# Interface edits in a minibinder against a putative pre-16S rRNA nuclease

The binder covers a surface formed by a largely nonpolar strand segment, neighboring helices and a more polar loop. This surface belongs to the putative pre-16S rRNA nuclease of a Chloroflexota bacterium, and the binder is a helical protein of 71 residues.

Target sequence: MALDLGERRIGLAVSGPGSLVLPSGHLLRSKLNEDVQQVLTVARDKSVEGFVVGIPYSLDGAEGVQAKRALGFVKSLEKHTDLPVFSMDERFTSVEAEGLLREAGHQPSRQKGTVDETAAMLILQRFLEQQGE

Starting binder sequence: NFMIRKTKRKLKRVNARIWKLTLHIMVQEDKGMEGSIKYKTLKAKLAMNLDLSMATYLKLERLEAIARANQ

Structure prediction before any mutation:
Amino acid sequence: MALDLGERRIGLAVSGPGSLVLPSGHLLRSKLNEDVQQVLTVARDKSVEGFVVGIPYSLDGAEGVQAKRALGFVKSLEKHTDLPVFSMDERFTSVEAEGLLREAGHQPSRQKGTVDETAAMLILQRFLEQQGE
Amino acid sequence: NFMIRKTKRKLKRVNARIWKLTLHIMVQEDKGMEGSIKYKTLKAKLAMNLDLSMATYLKLERLEAIARANQ
């Protein structure tokens, strides 16, 4: 399961047979422990085998505030599951997600989990491509 | 193995089609257009391609199992 950690939402994507990538909705963010528990509930319901968390590094590759928050989420998730947790660079996935949705006829929205969900799909797609060598 | 490679390419094409259909469906849902003929058509195409993806995957598994058994 791939996670896109937004300020207000967590975008979700899951894999199917043959490295199929599917959207899995979003979660509304709250406190860290509640967010982790919601993610674990979805993971159990979807019978996932692991997690991929996008890390929003700064454009120069540094760990800015959002990247440090995302790495903190990774650590908390690791403490509450025996499933493997991976990290991936996501510096450009939100821009790509907006571009893909615009090509499909979407105008940018400020209040929608659709961009976050699409970013999670891109994170998962990239992860699976690296694993399919 | 030619058949294994051919089946892998088909699975990749079908899954790429599912990706594009999913994006279009999410855009229609975001617009509140779940009642439209366009939305219903997209959902029907998605269902067909999900079935095709599963069938292609299962074919690939069978081909790979046969190849291993012939070692």

Binder helix 1 runs from the target's strand region (Pro17 to Pro23), across its helical face around Met121, to the loop bearing Gly105 and His106. Binder helix 2 lies beside the strand region. All structures and outcomes are in silico predictions, with binding judged by how a model scores the interface. Each mutant is made from, and compared with, the best binder so far, called the parent sequence.

## Contacts along the strand and loop

The mutant Met26Gly/Leu50Asn changes a helix 1 methionine that rests against target Pro23, Thr114 and Glu117, and a helix 2 leucine that grazes target Leu20 and Leu22. It ranks far lower than the parent sequence, and the model cannot place it reliably on the target. Glycine removes a bridging side chain and may loosen the helix, while asparagine brings an amide near two leucines. Either could be responsible.

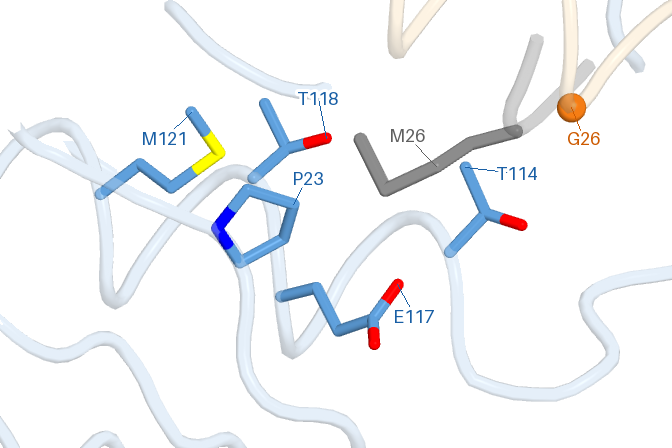
Met26Gly, with the old side chain in gray, the new residue in orange, and target residues including Pro23, Thr114 and Glu117 in blue. Throughout, dashed lines are the polar contacts of just the one model drawn; the discussion ignores those that don't recur across predictions.

Asn15Asp/Ile18Phe alters two helix 1 residues that lie on target Leu20, with binder Asn15 also hydrogen bonding to the backbone of target Gly18. The predicted effect is strongly negative. Both new residues still touch Leu20, and the phenylalanine reaches target Leu22, but the hydrogen bond is gone. Aspartate cannot donate to a backbone carbonyl as asparagine can, which is a plausible cause, although the larger ring may also fit poorly.

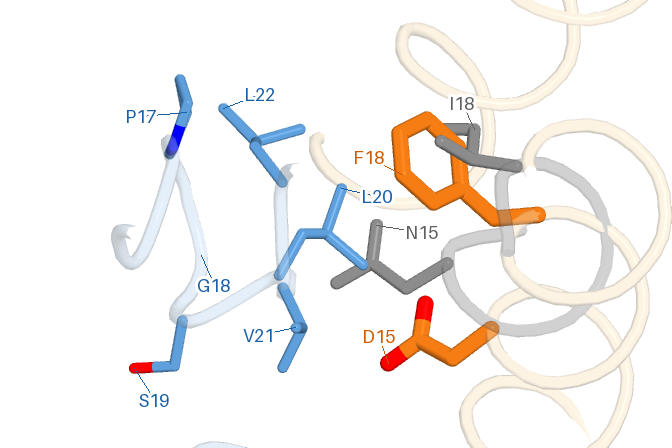
Asn15Asp/Ile18Phe beside target Gly18, Leu20 and Leu22.

In Met26Ile/Lys31Phe, the edits fall on the methionine spanning target Pro23, Thr114 and Glu117, and on a helix 1 lysine bonded to the backbone of target Gly105. This mutant is inferior by the score. The isoleucine keeps Pro23 and Thr114 but misses Glu117, and the phenylalanine exchanges the hydrogen bond for contact with target His106 and Gln107. The new ring packing apparently does not repay the lost interactions.

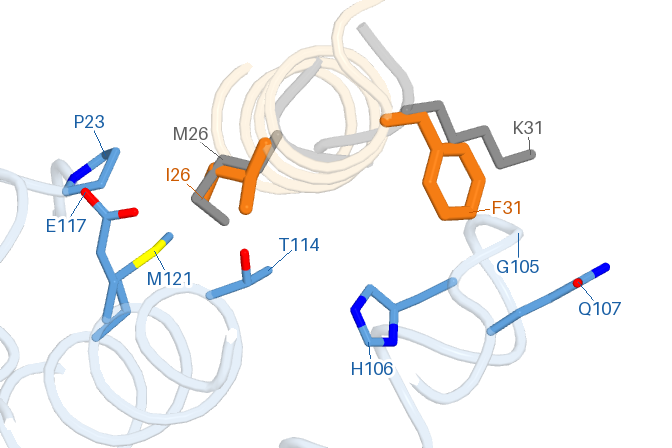
Met26Ile/Lys31Phe with target Pro23, Gly105, His106, Gln107, Thr114 and Glu117.

Asn15Thr/Leu50Arg replaces the asparagine bonded to target Gly18 and the leucine at the fringe of target Leu20 and Leu22. The pair is computed to be highly unfavorable. The threonine retains contact with Leu20 without the backbone bond, and the arginine lies against Leu22. Threonine may be too short to reach the backbone, and a charge is probably ill suited to this nonpolar patch.

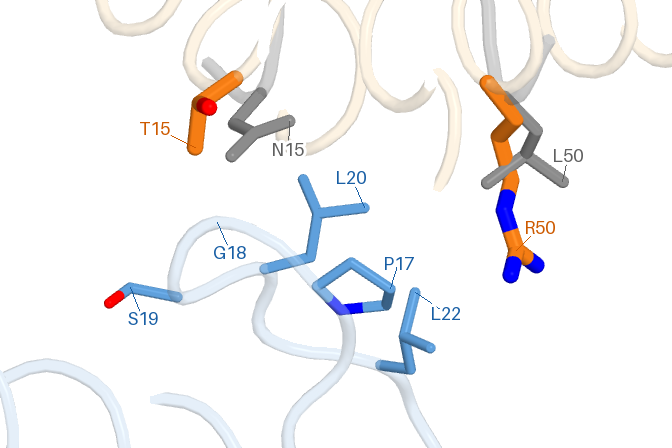
Asn15Thr/Leu50Arg near target Gly18, Leu20 and Leu22.

Leu23Ile/Tyr57Asp edits a helix 1 leucine in light contact with target Leu100, Leu101, Ala104 and Thr118, and a helix 2 tyrosine covering target Pro17 and Gly18. The mutant ranks lower, so the starting design remains the parent sequence. The isoleucine stays loosely engaged, now also brushing target Met121, and the aspartate holds only Pro17. Elsewhere, binder Val27 gains target Leu101 and binder Met54 loses Pro17. Reduced cover over Pro17 and Gly18 may account for the decline.

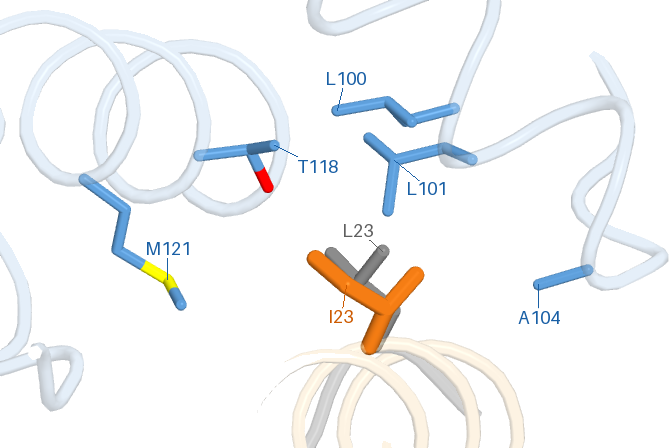
Leu23Ile facing target Leu100, Leu101, Ala104, Thr118 and Met121.

## The center of the site and its helix 2 flank

Thr22Ser removes a methyl group from a helix 1 residue that sits on target Pro23. The mutant is superior by the score and becomes the parent sequence. Serine keeps the Pro23 contact, while binder Leu50 settles onto target Leu22 and binder Lys31 loses its bond to target Gly105. The local contacts do not explain the gain, though removing a β-branch may let the helix seat differently.

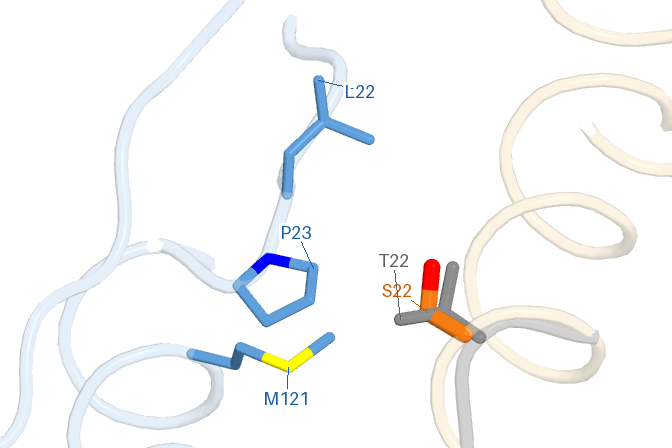
Thr22Ser next to target Leu22, Pro23 and Met121.

Ser22Met/Lys31Ser changes that serine on target Pro23, together with the lysine, which now leans on target His106. The predicted effect is large and negative. The methionine reaches target Leu22, Pro23 and Met121, but binder Ser31 has no stable partner and binder Leu50 loses Leu22. A long side chain at binder position 22 may displace its neighbor from the strand, although the lost loop contact could matter as well.

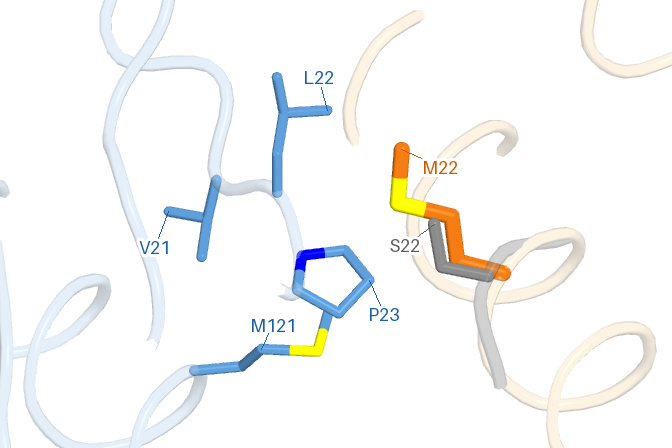
Ser22Met among target Val21, Leu22, Pro23 and Met121.

Trp19Asn/Leu23Asp acts on the helix 1 tryptophan lodged against target Val21, Met121, Leu122 and Gln125, and on the leucine skimming the patch around target Leu100. It ranks far below the parent sequence. No dependable bound arrangement emerges, so new contacts cannot be assigned. Small polar or charged side chains would probably leave this hydrophobic surface poorly covered, and they are costly to remove from water.

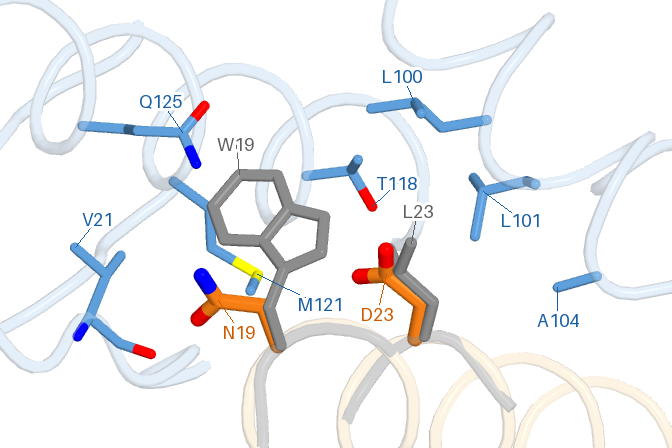
Trp19Asn/Leu23Asp, overlaid on the pose of the parent sequence, with target Val21, Leu100, Leu101, Met121 and Gln125.

Ser22Asn/Ser53Gln edits the serine on target Pro23 and a helix 2 serine that only just reaches target Pro17 and Leu20. This combination is computed to be favorable, and both edits are carried forward. The asparagine stays on Pro23, while the glutamine hydrogen bonds to the Pro17 backbone and lies against Leu20. Binder Leu23 also closes onto target Leu100, Leu101 and Ala104, although binder Leu50 leaves target Leu22. Glutamine's longer reach is an attractive explanation, but neither edit is tested alone.

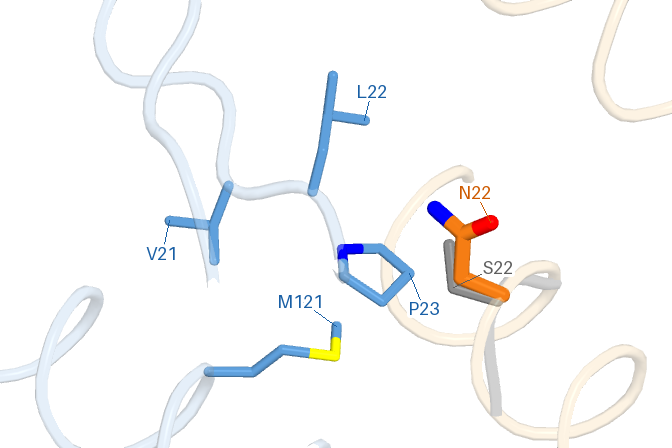
Ser22Asn with target Val21, Leu22, Pro23 and Met121.

Tyr57His exchanges the ring that covers target Pro17 and Gly18. The ranking is essentially unchanged, and the parent sequence keeps tyrosine. Histidine touches the same residues, suggesting that either flat ring can serve at this edge.

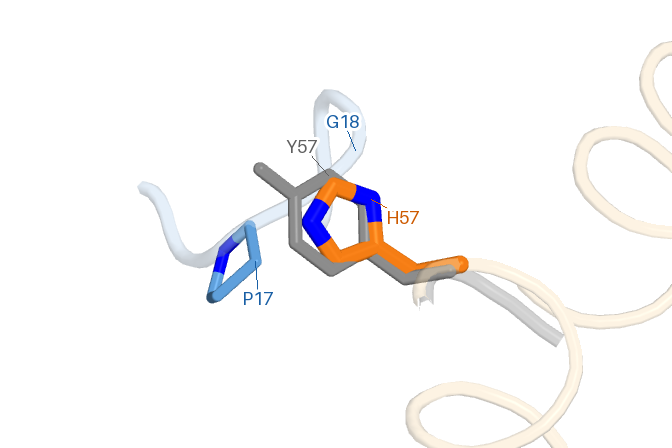
Tyr57His over target Pro17 and Gly18.

Trp19Phe/Leu50Met replaces the tryptophan against target Val21, Met121, Leu122 and Gln125, and the leucine that skirts target Leu20 and Leu22. The mutant ranks higher and is adopted as the parent sequence. Phenylalanine preserves the tryptophan's partners, and methionine packs against both strand leucines. Binder Leu23 shifts toward target Thr118 and away from Leu101 and Ala104. The smaller ring seems sufficient, and flexible methionine may follow the strand more closely, but their contributions cannot be separated.

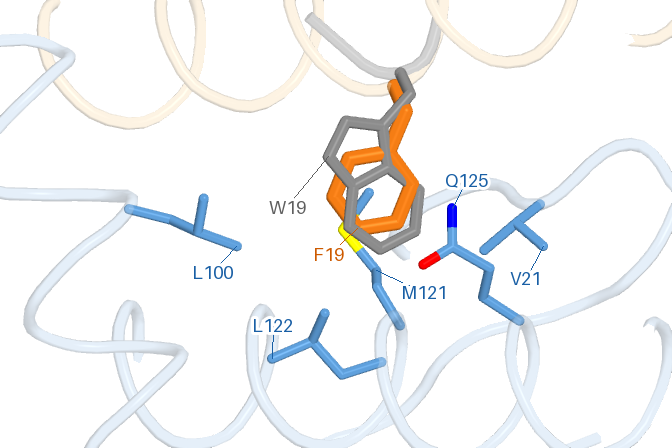
Trp19Phe against target Val21, Met121, Leu122 and Gln125.

## The helical face and the edges of the site

Met26Leu/Val27Arg changes adjacent helix 1 residues: the methionine, now on target Pro23 and Glu117, and a valine against target Ala104, Gly105 and His106. By the score, it is markedly inferior. The leucine trades Pro23 for target Thr114. The arginine bonds to the backbones of Ala104 and Gly105, while binder Lys31 loses the Gly105 bond that it has regained in the parent sequence. Arginine may simply compete with lysine for the loop, and branched leucine may not reproduce methionine's fit.

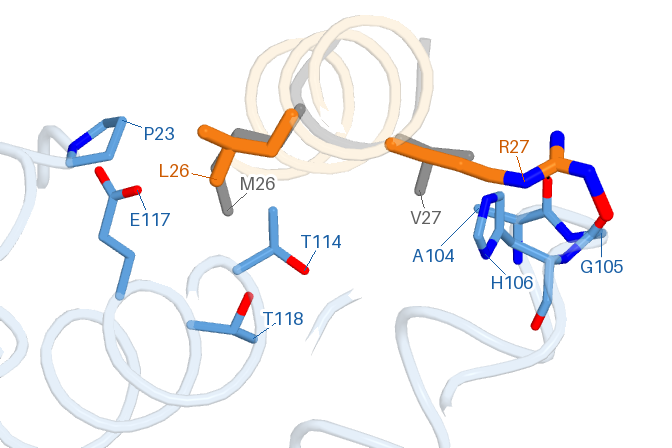
Met26Leu/Val27Arg with target Pro23, Ala104, Gly105, His106, Thr114 and Glu117.

Leu23Val/Met54Leu edits the leucine on target Leu100 and Thr118, and a helix 2 methionine that now only brushes target Pro17. The predicted effect is neutral, and neither edit is kept. The valine contacts target Leu100 and Leu101, binder Val27 also gains Leu101, and binder Leu54 has no persistent contact. One set of nonpolar contacts appears to substitute for another.

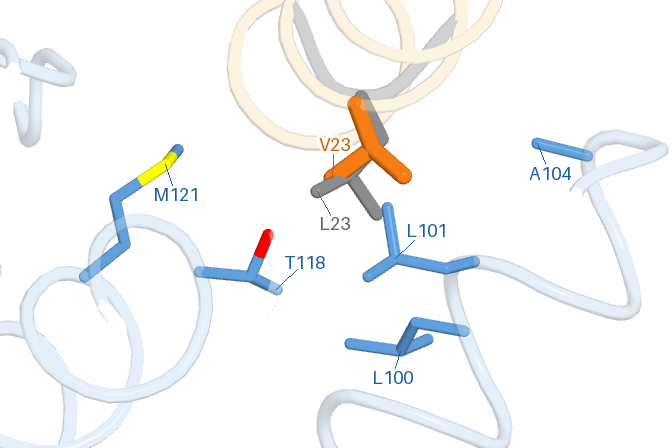
Leu23Val, from the paired mutant, near target Leu100, Leu101 and Thr118.

Met54Leu alone alters the same marginal contact with target Pro17. It ranks about level with the parent sequence and is not retained. The leucine again makes no lasting contact, so this position probably contributes little to the present interface.

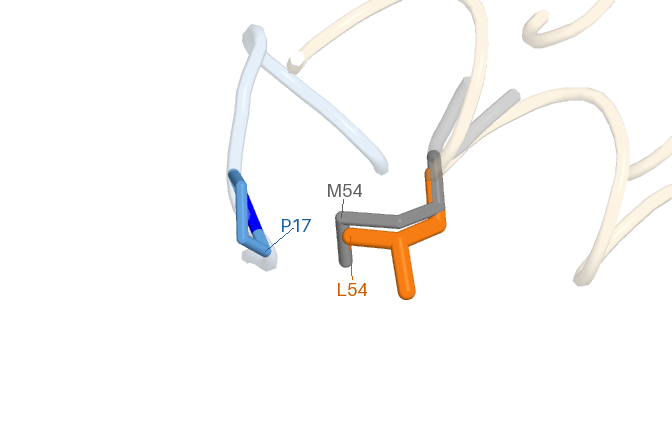
Met54Leu shown with target Pro17.

Leu23Val alone shortens the side chain resting on target Leu100 and Thr118. The mutant is comparable by the score, and leucine stays. Valine keeps Leu100 and takes up target Leu101 in place of Thr118, which suggests that the patch accepts more than one aliphatic shape. The neutral result for Leu23Val/Met54Leu therefore does not seem to conceal opposing effects.

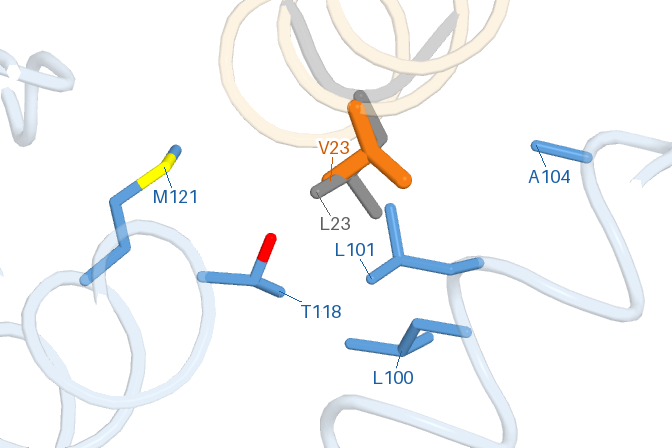
Leu23Val as a single edit, beside target Leu100, Leu101 and Thr118.

Asn15Leu/Leu23Phe replaces the asparagine that bonds to target Gly18 and touches Leu20, along with the leucine on target Leu100 and Thr118. It is computed to be strongly unfavorable, and the model finds no trustworthy placement for it. A leucine side chain cannot form the backbone bond, a loss shared with the other edits of binder Asn15. Phenylalanine may additionally crowd the helical face.

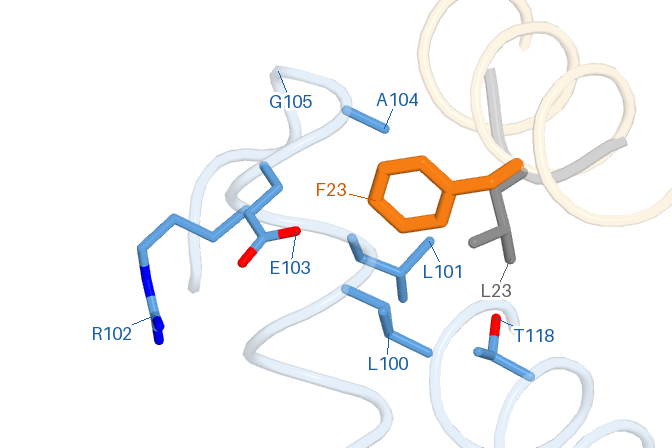
Leu23Phe alongside target Leu100, Leu101, Ala104 and Thr118.

Phe19Trp/Asp30Lys changes the ring against target Val21, Met121, Leu122 and Gln125, and a helix 1 aspartate that touches and hydrogen bonds to target His106. The mutant ranks much lower. The tryptophan adds target Leu100 and a hydrogen bond to Gln125, and binder Leu23 gains target Leu101. The lysine, however, leaves His106 for target Gln111, and binder Val27 loses target Gly105. Since earlier parent sequences accommodate tryptophan, disruption of the loop by charge reversal is a plausible cause, though the ring change may contribute.

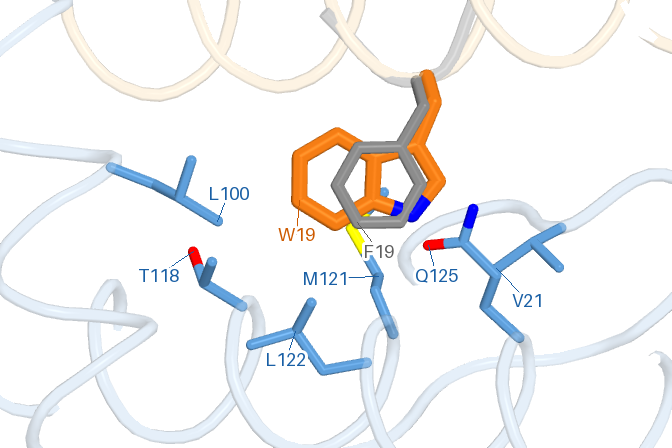
Phe19Trp amid target Val21, Leu100, Met121, Leu122 and Gln125.

## The interface as a whole

The best design carries Trp19Phe/Thr22Asn/Leu50Met/Ser53Gln, with position 22 reached by way of serine. It ranks far higher than the starting design, and its interface is predicted with confidence.

Final binder sequence: NFMIRKTKRKLKRVNARIFKLNLHIMVQEDKGMEGSIKYKTLKAKLAMNMDLQMATYLKLERLEAIARANQ

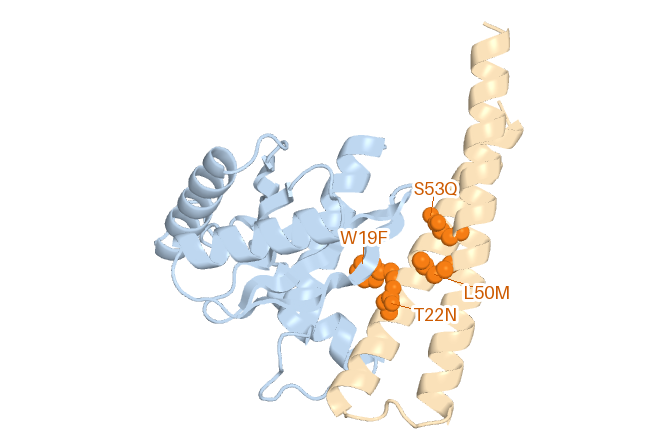
The final complex, with the target in pale blue, the binder in pale orange, and side chains that differ from the start as orange spheres.

The predictions favor a binder with a nonpolar center and hydrogen bonds at either end, although most positional preferences are inferred from paired edits. In the center, they favor an aromatic ring at binder position 19 against target Val21, Met121 and Leu122, and leucine or valine at 23 against target Leu100. Methionine suits position 26, between target Pro23 and Glu117, and position 50, over target Leu20 and Leu22. Position 22 does best with a small polar residue lacking a β-branch, such as serine or asparagine.

At the strand end, the favored binder amides Asn15 and Gln53 bond to the backbones of target Gly18 and Pro17, which tyrosine or histidine at position 57 covers. At the loop end, binder Val27 supplies compact packing, Asp30 bonds to target His106, and Lys31 can reach the backbone of target Gly105.

The predictions argue against replacing binder Asn15 or Met26, reversing the charge at 30, placing a long side chain at 22 or a bulky one at 23 or 27, and putting polar or charged groups at 19, 23 or 50. Added contacts are not enough in themselves, since several mutants that gain new partners while giving up existing hydrogen bonds rank lower.